The target is a diphosphomevalonate/mevalonate 3,5-bisphosphate decarboxylase family protein from Actinomycetes.

Target sequence: LSRLARRGSGSATRSVFGGLVLWNAGHDDASSYAEPVACEMDLAMVVVVLSQRYKPISSTRAMRATMSSSPLFPAWVEASWRDLQVALEAVRAGDLARLGEIVEGNALGMHATMIAARPGIVYWLPQTVAALHAIHAMRDEGLPVWATIDAGPNVKVLTEGARAEEIAAALRDRLPGTTVSVRYPGGGVRIEEDS

Starting nanobody, numbered sequentially rather than by an antibody scheme: QVQLVESGGGVVQPGRSLRLSCAASGSLSNIVRIGWYRQAPGKQRELVASISVLIDKTNYADSVKGRFTISRDNSKNTMYLQMNSLKPEDTAVYYCYAIKLVPYGDQPFPQALYWGQGTQVTVSS

Structure prediction before any mutation:
């Protein structure tokens, strides 16, 4: 395996796990790869764009600051390892609800560690919180929706592929003034190059 | 890139001991967990022992508690698994592993999992 061979054709599950990433190192010096995970689930991401420009700190700087100052960070690292194992089991079983719960919990826990950094790192806008409330209300109504948030204010919603446009429409209704789009699997899943 | 190389496997009689080593090289910053998994023929990999680096806490599978001890020597970037009172049930390929925080795009705190290629331990009379 070369790093180029892993870039566009690696694991289909890399970003689905709320930033959880599998990376296998081979025995020889020339190989590293993400562990392939078979996924039979019909998944989509509905992206809720709240700001194209608001990002108060780069993800690398946030990671460094959080690792050095957040009292919550070691506990989240422990939980995140367990979350990855449960997420892999859910994918193998085709259990979307279990996968969604783990992905959302992991992502919100990650942000909690950054908020607890000294000084605190808050990527969220007020609309980010509104989106989380909307997603929770939709799930309480029986819709299969779970949130994840990268290093920024925007929110992604994990859902069934077949219902993704319905979910996007519901999100637009609940969150006027936002741009909502649907992303389906098969487009450009990447494994990041090692440093 | 983290490269992990196991050594110390072999064939031993029940009741004897082996010490496995795992030498780490490459970019070793931001490693947050290290440990050992094993895989017997026809079974899934299972955790044997691990060290949570940030809190310096060891964890062991129930099946090996009291018999196996995980340790590390940071000056040599090497982790060890001392396996005492070996049983035929301990026969497996043993893999060391590491988890590293590696930035990917806009994802803060992605965790990359690295595996060694494994070393065979066979316990038989």

All structures and binding effects here are computed rather than measured, with each variant judged by a model's score for its interface.

How does the starting nanobody fare with R33G in CDR1 and L113Y in CDR3?

Result: The variant is inferior by the score. Gly33 loses arginine's salt bridge to target Glu78 and its packing against Trp81. Tyr113 meets target Trp81 and Leu84, giving up leucine's contact with Leu22 and backbone hydrogen bond to Trp23. The binder also shifts, and either mutation could be responsible. The starting design remains the current lead.

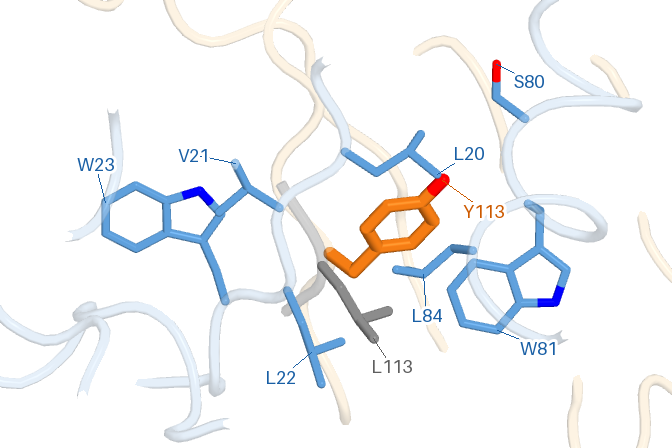
L113Y is shown with the old side chain in gray, the new one in orange, and target residues including Leu22, Trp23, Trp81 and Leu84 in blue. Dashes in these pictures mark polar contacts in a single prediction; the discussion ignores those that don't recur across predictions.

What happens with Y104T and Q111R, both in CDR3?

Result: The score is about level, so neither is kept. Thr104 trades packing against target Trp23 for a backbone hydrogen bond to Ser59. Arg111 retains the bond to target Ser80, but exchanges backbone pairing with Val21 for bonds to the Gly19 and Leu20 backbone. Gains and losses may cancel as the binder repositions.

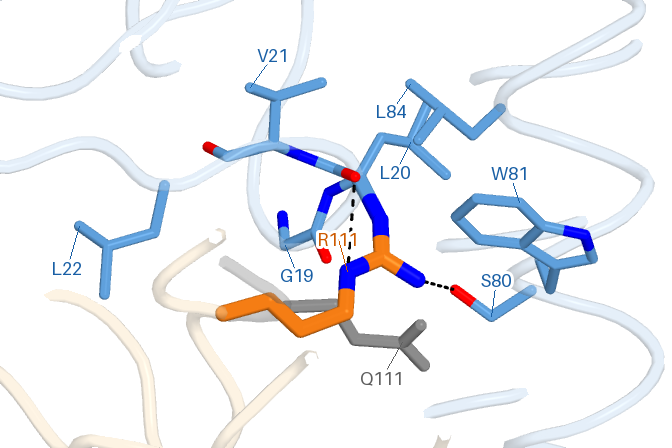
Q111R appears beside target Gly19, Leu20, Val21 and Ser80.

What does I99F do in CDR3?

Result: By the score it is superior, and it becomes the current lead. Both side chains rest against target Trp81, but the binder moves. Its Arg45 gains a salt bridge to target Glu35, its Leu101 reaches Met63, and its Gln107 bonds to the Gly19 backbone, while some packing against target Leu22 and Trp23 disappears. The benefit may lie in this rearrangement more than in the aromatic ring.

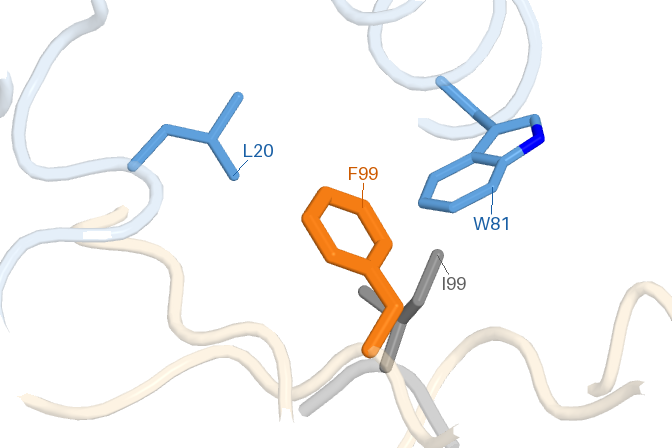
I99F is drawn with target Leu20 and Trp81.

How does I55Y in CDR2 compare with the current lead?

Result: It is inferior by the score and is dropped. Ile55 lies against target Glu78. Tyrosine keeps that contact, reaches target Pro74 and hydrogen-bonds to the Ala75 backbone. These added contacts do not explain the decline.

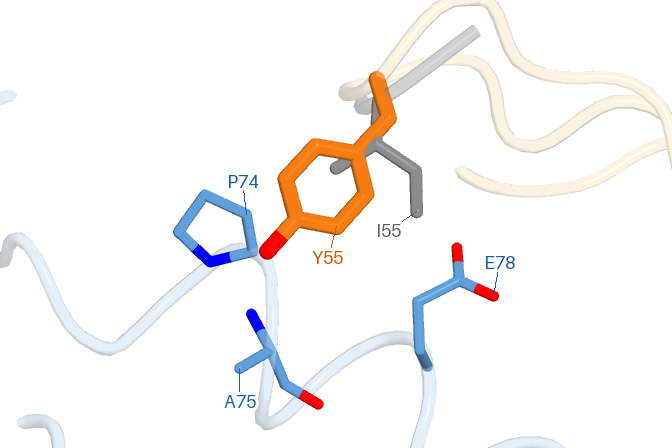
I55Y is shown near target Pro74, Ala75 and Glu78.

What follows from combining F99I and P110G in CDR3?

Result: The pair is superior by the score and gives the new current lead. Ile99 still contacts target Trp81, while position 110 goes from grazing target Gly19 to grazing Val21. The binder shifts, bringing its Tyr104 against target Val21 and losing the salt bridge to target Glu35.

Because F99I restores the original residue, P110G is now the only difference from the start and accounts for the gain over it. Glycine's backbone freedom may let neighboring loop residues settle more favorably.

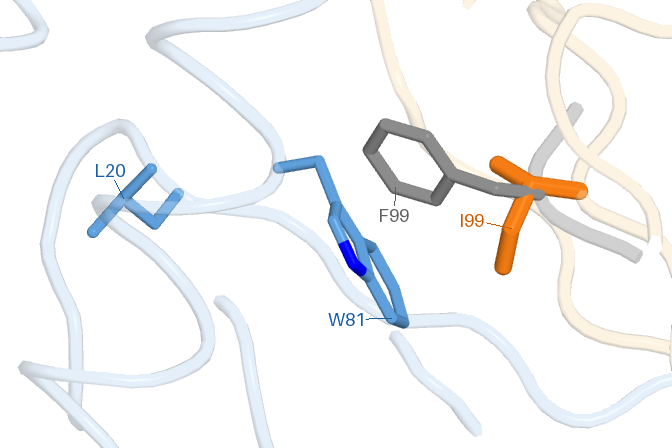
F99I appears with target Leu20 and Trp81.

How do N30M in CDR1 and I55K in CDR2 fare together?

Result: This variant is far inferior by the score and is discarded. Met30 keeps asparagine's contact with target Met67 and adds Met63. Lys55 adds target Pro74 to the existing Glu78 contact, but forms no salt bridge. The contacts offer no clear cause, though partly burying an unpaired charge could be costly.

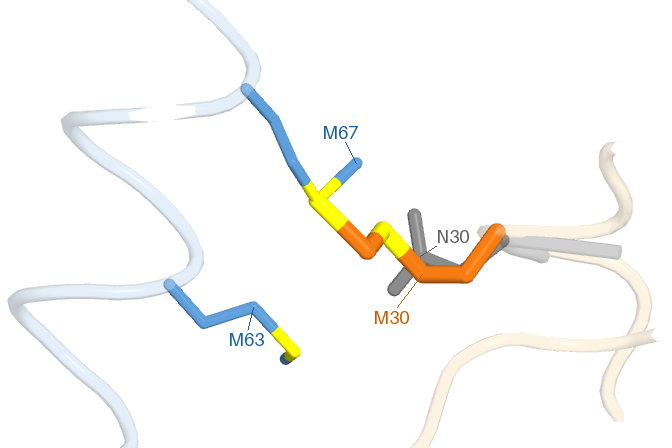
N30M is drawn beside target Met63 and Met67.

What is the effect of R33Y in CDR1 with A112T in CDR3?

Result: By the score the pair is far inferior, and the current lead stands. Tyr33 still lies against target Trp81 and hydrogen-bonds to Glu78 and the Val77 backbone, but arginine's salt bridge is gone. Thr112 touches target Trp23 as alanine does, while binder Leu113 loses its backbone bond to target Ala25. A neutral hydrogen bond may be a poor substitute for the charge pair, although threonine could also disturb the backbone pairing.

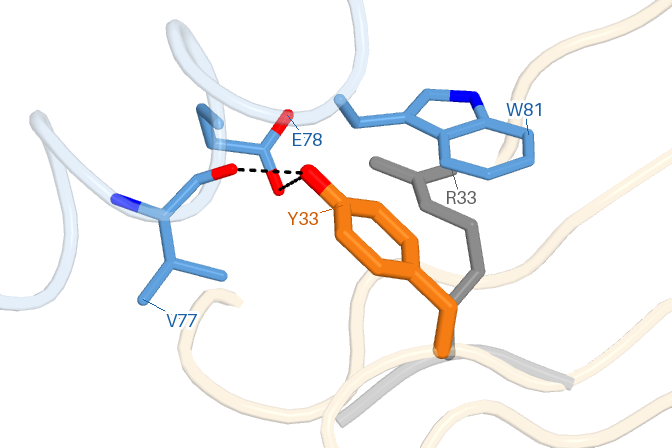
R33Y is shown with target Val77, Glu78 and Trp81.

What does L113I do in CDR3?

Result: The variant is comparable by the score and is not adopted. Isoleucine preserves the packing against target Leu22 and the backbone bond to Trp23, adding contact with Asn24 but losing the bond to Ala25. Either aliphatic side chain seems to suit this target strand.

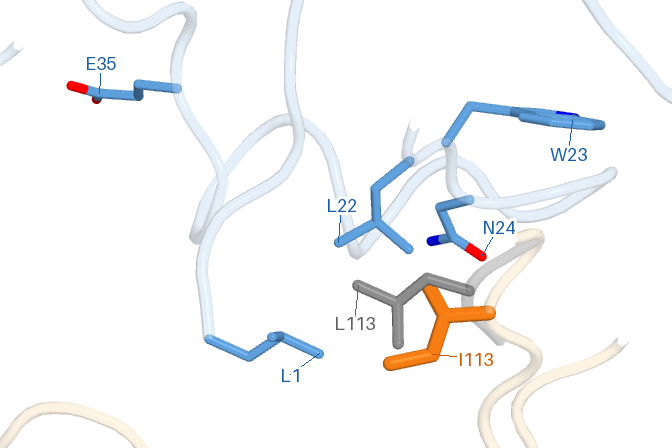
L113I appears alongside target Leu22, Trp23 and Asn24.

How does CDR3 respond to P103N and P108R?

Result: The outcome is far inferior by the score, so both prolines stay. Asn103 hydrogen-bonds to target Ser59 and Thr60 but loses Met63. Pro108 nestles against target Ser59, Met110, Met114 and Ala151, and of these arginine retains only Met110. It gains a salt bridge to target Asp150 but approaches the positive Arg14 and Lys156. Repulsion and lost nonpolar packing plausibly outweigh the new bonds in the shifted complex.

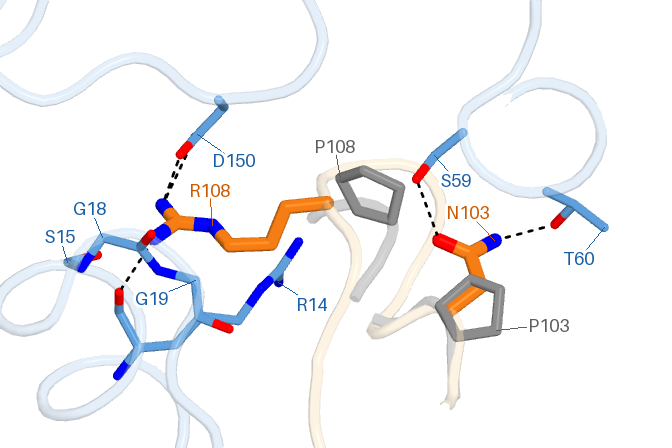
P108R and P103N are drawn with target residues including Arg14, Ser59, Thr60 and Asp150.

What comes of V32I in CDR1 with L54V in CDR2?

Result: The score hardly changes, and neither mutation is carried forward. Ile32 contacts target Val77 just as valine does. Shortening binder Leu54 preserves contact with target Pro74 but gives up Phe73 and Val77. This hydrophobic patch appears to tolerate some redistribution of bulk.

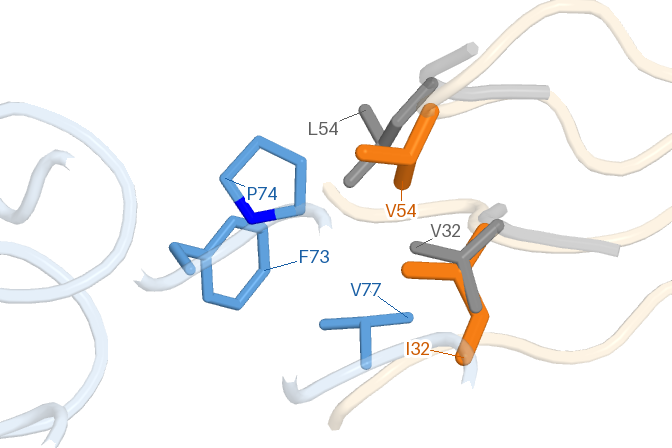
L54V and V32I are shown by target Phe73, Pro74 and Val77.

How do I99V and P103A in CDR3 compare with the current lead?

Result: Together they are superior by the score, and both join the current lead. Val99 keeps the contact with target Trp81, and Ala103 keeps those with Ser59, Thr60 and Met63. Elsewhere, binder Tyr104 leaves target Val21. Smaller side chains may fit the same surfaces with less strain, but the contacts do not explain the gain, and neither mutation can be credited alone.

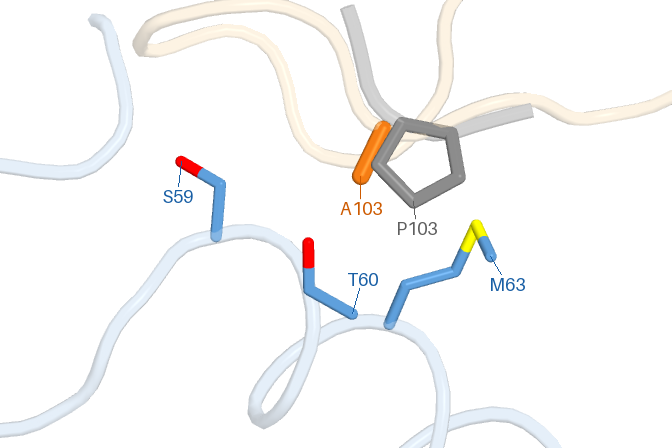
P103A appears beside target Ser59, Thr60 and Met63.

What happens with R33I in CDR1?

Result: The mutation is far inferior by the score and is rejected. Isoleucine maintains packing against target Trp81 but cannot form the salt bridge to Glu78. The binder moves, its Leu54 leaving target Val77 and its Ile55 leaving Glu78. This single change isolates position 33 and suggests that the charge pair matters, consistent with the glycine and tyrosine variants.

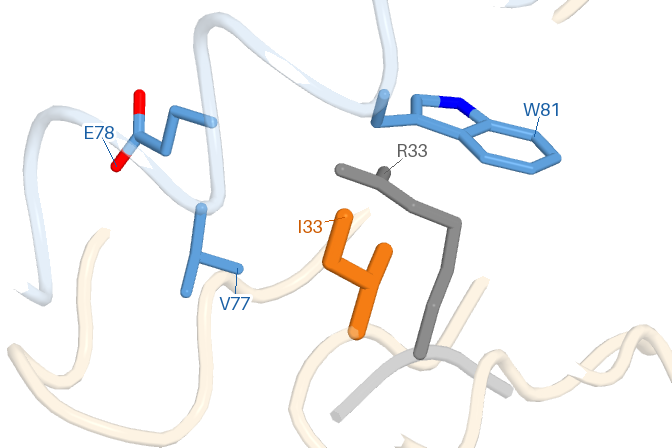
R33I is drawn with target Val77, Glu78 and Trp81.

What is the effect of G105Q and F109Y in CDR3?

Result: This pair is inferior by the score and is set aside. Gln105 keeps the backbone bond to target Ser59 and adds one to Lys55. Tyr109 stays in phenylalanine's pocket of target Met63, Thr66, Phe73, Met110 and Met114, adding Trp76 and a hydrogen bond to Thr113. Burying a hydroxyl in this largely nonpolar site may be costly, as may the accompanying shift, in which binder Leu113 loses its bond to target Ala25.

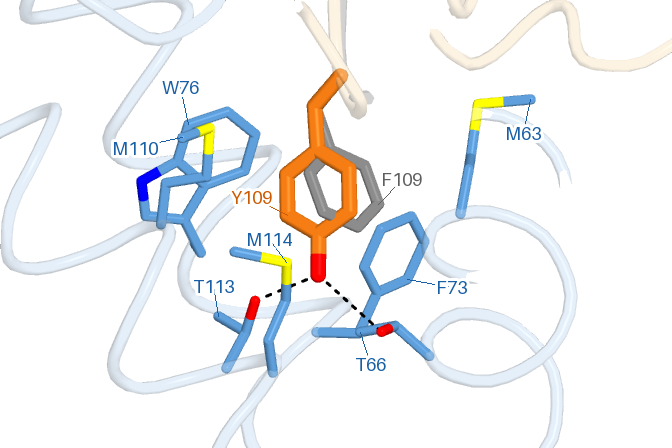
F109Y is shown among target Met63, Thr66, Phe73, Trp76, Met110, Thr113 and Met114.

How does F109L fare in that pocket?

Result: It is roughly equal by the score, and Phe109 stays. Leucine retains target Met63, Thr66 and Met110, loses Phe73 and Met114, and gains Trp76. As the binder adjusts, its Leu101 reaches target Met63 and Met67, which may compensate. An aromatic ring seems dispensable here.

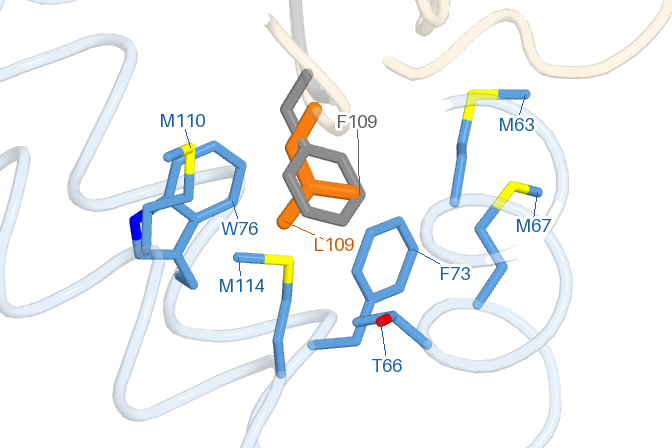
F109L appears among target residues including Met63, Thr66, Phe73, Trp76 and Met110.

What does G105D do in CDR3?

Result: By the score it is on a par with the current lead, which is retained. Aspartate keeps glycine's backbone bond to target Ser59, adds another to Lys55 and forms a salt bridge with Arg14. The cost of stripping water from the charges or restricting the loop may offset these bonds.

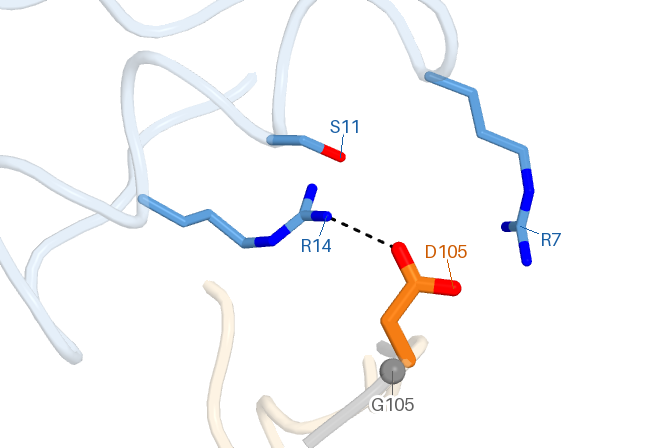
G105D is drawn near target Arg7, Ser11 and Arg14.

The best design overall carries I99V, P103A and P110G. It is far superior to the start by the score, and its interface is predicted with moderate confidence.

Final sequence: QVQLVESGGGVVQPGRSLRLSCAASGSLSNIVRIGWYRQAPGKQRELVASISVLIDKTNYADSVKGRFTISRDNSKNTMYLQMNSLKPEDTAVYYCYAVKLVAYGDQPFGQALYWGQGTQVTVSS

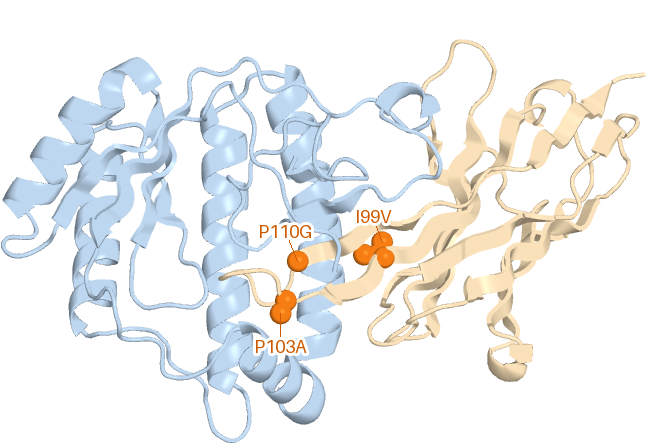
The final complex shows the target in pale blue and the binder in pale orange, with the side chains changed from the start as orange spheres.

Against this target, the predictions favor a binder with arginine at position 33, pairing with target Glu78 and lying against Trp81. They also favor nonpolar CDR3 residues on the methionine-rich surface formed by target Met63, Met110 and Met114: proline at binder position 108, and phenylalanine or leucine at 109. Leucine or isoleucine at binder position 113 suits backbone pairing with the target strand at Trp23, while aliphatic residues at binder positions 32 and 54 cover the patch around target Pro74 and Val77.

Within CDR3, the favored changes reduce bulk: glycine at 110, and valine at 99 together with alanine at 103. The predictions argue against replacing binder Arg33 or enlarging Ile55. Less firmly, since the mutations come in pairs, they disfavor a positive charge at binder position 108 and tyrosine at 109 or 113. Extra contacts alone do not ensure better predicted binding.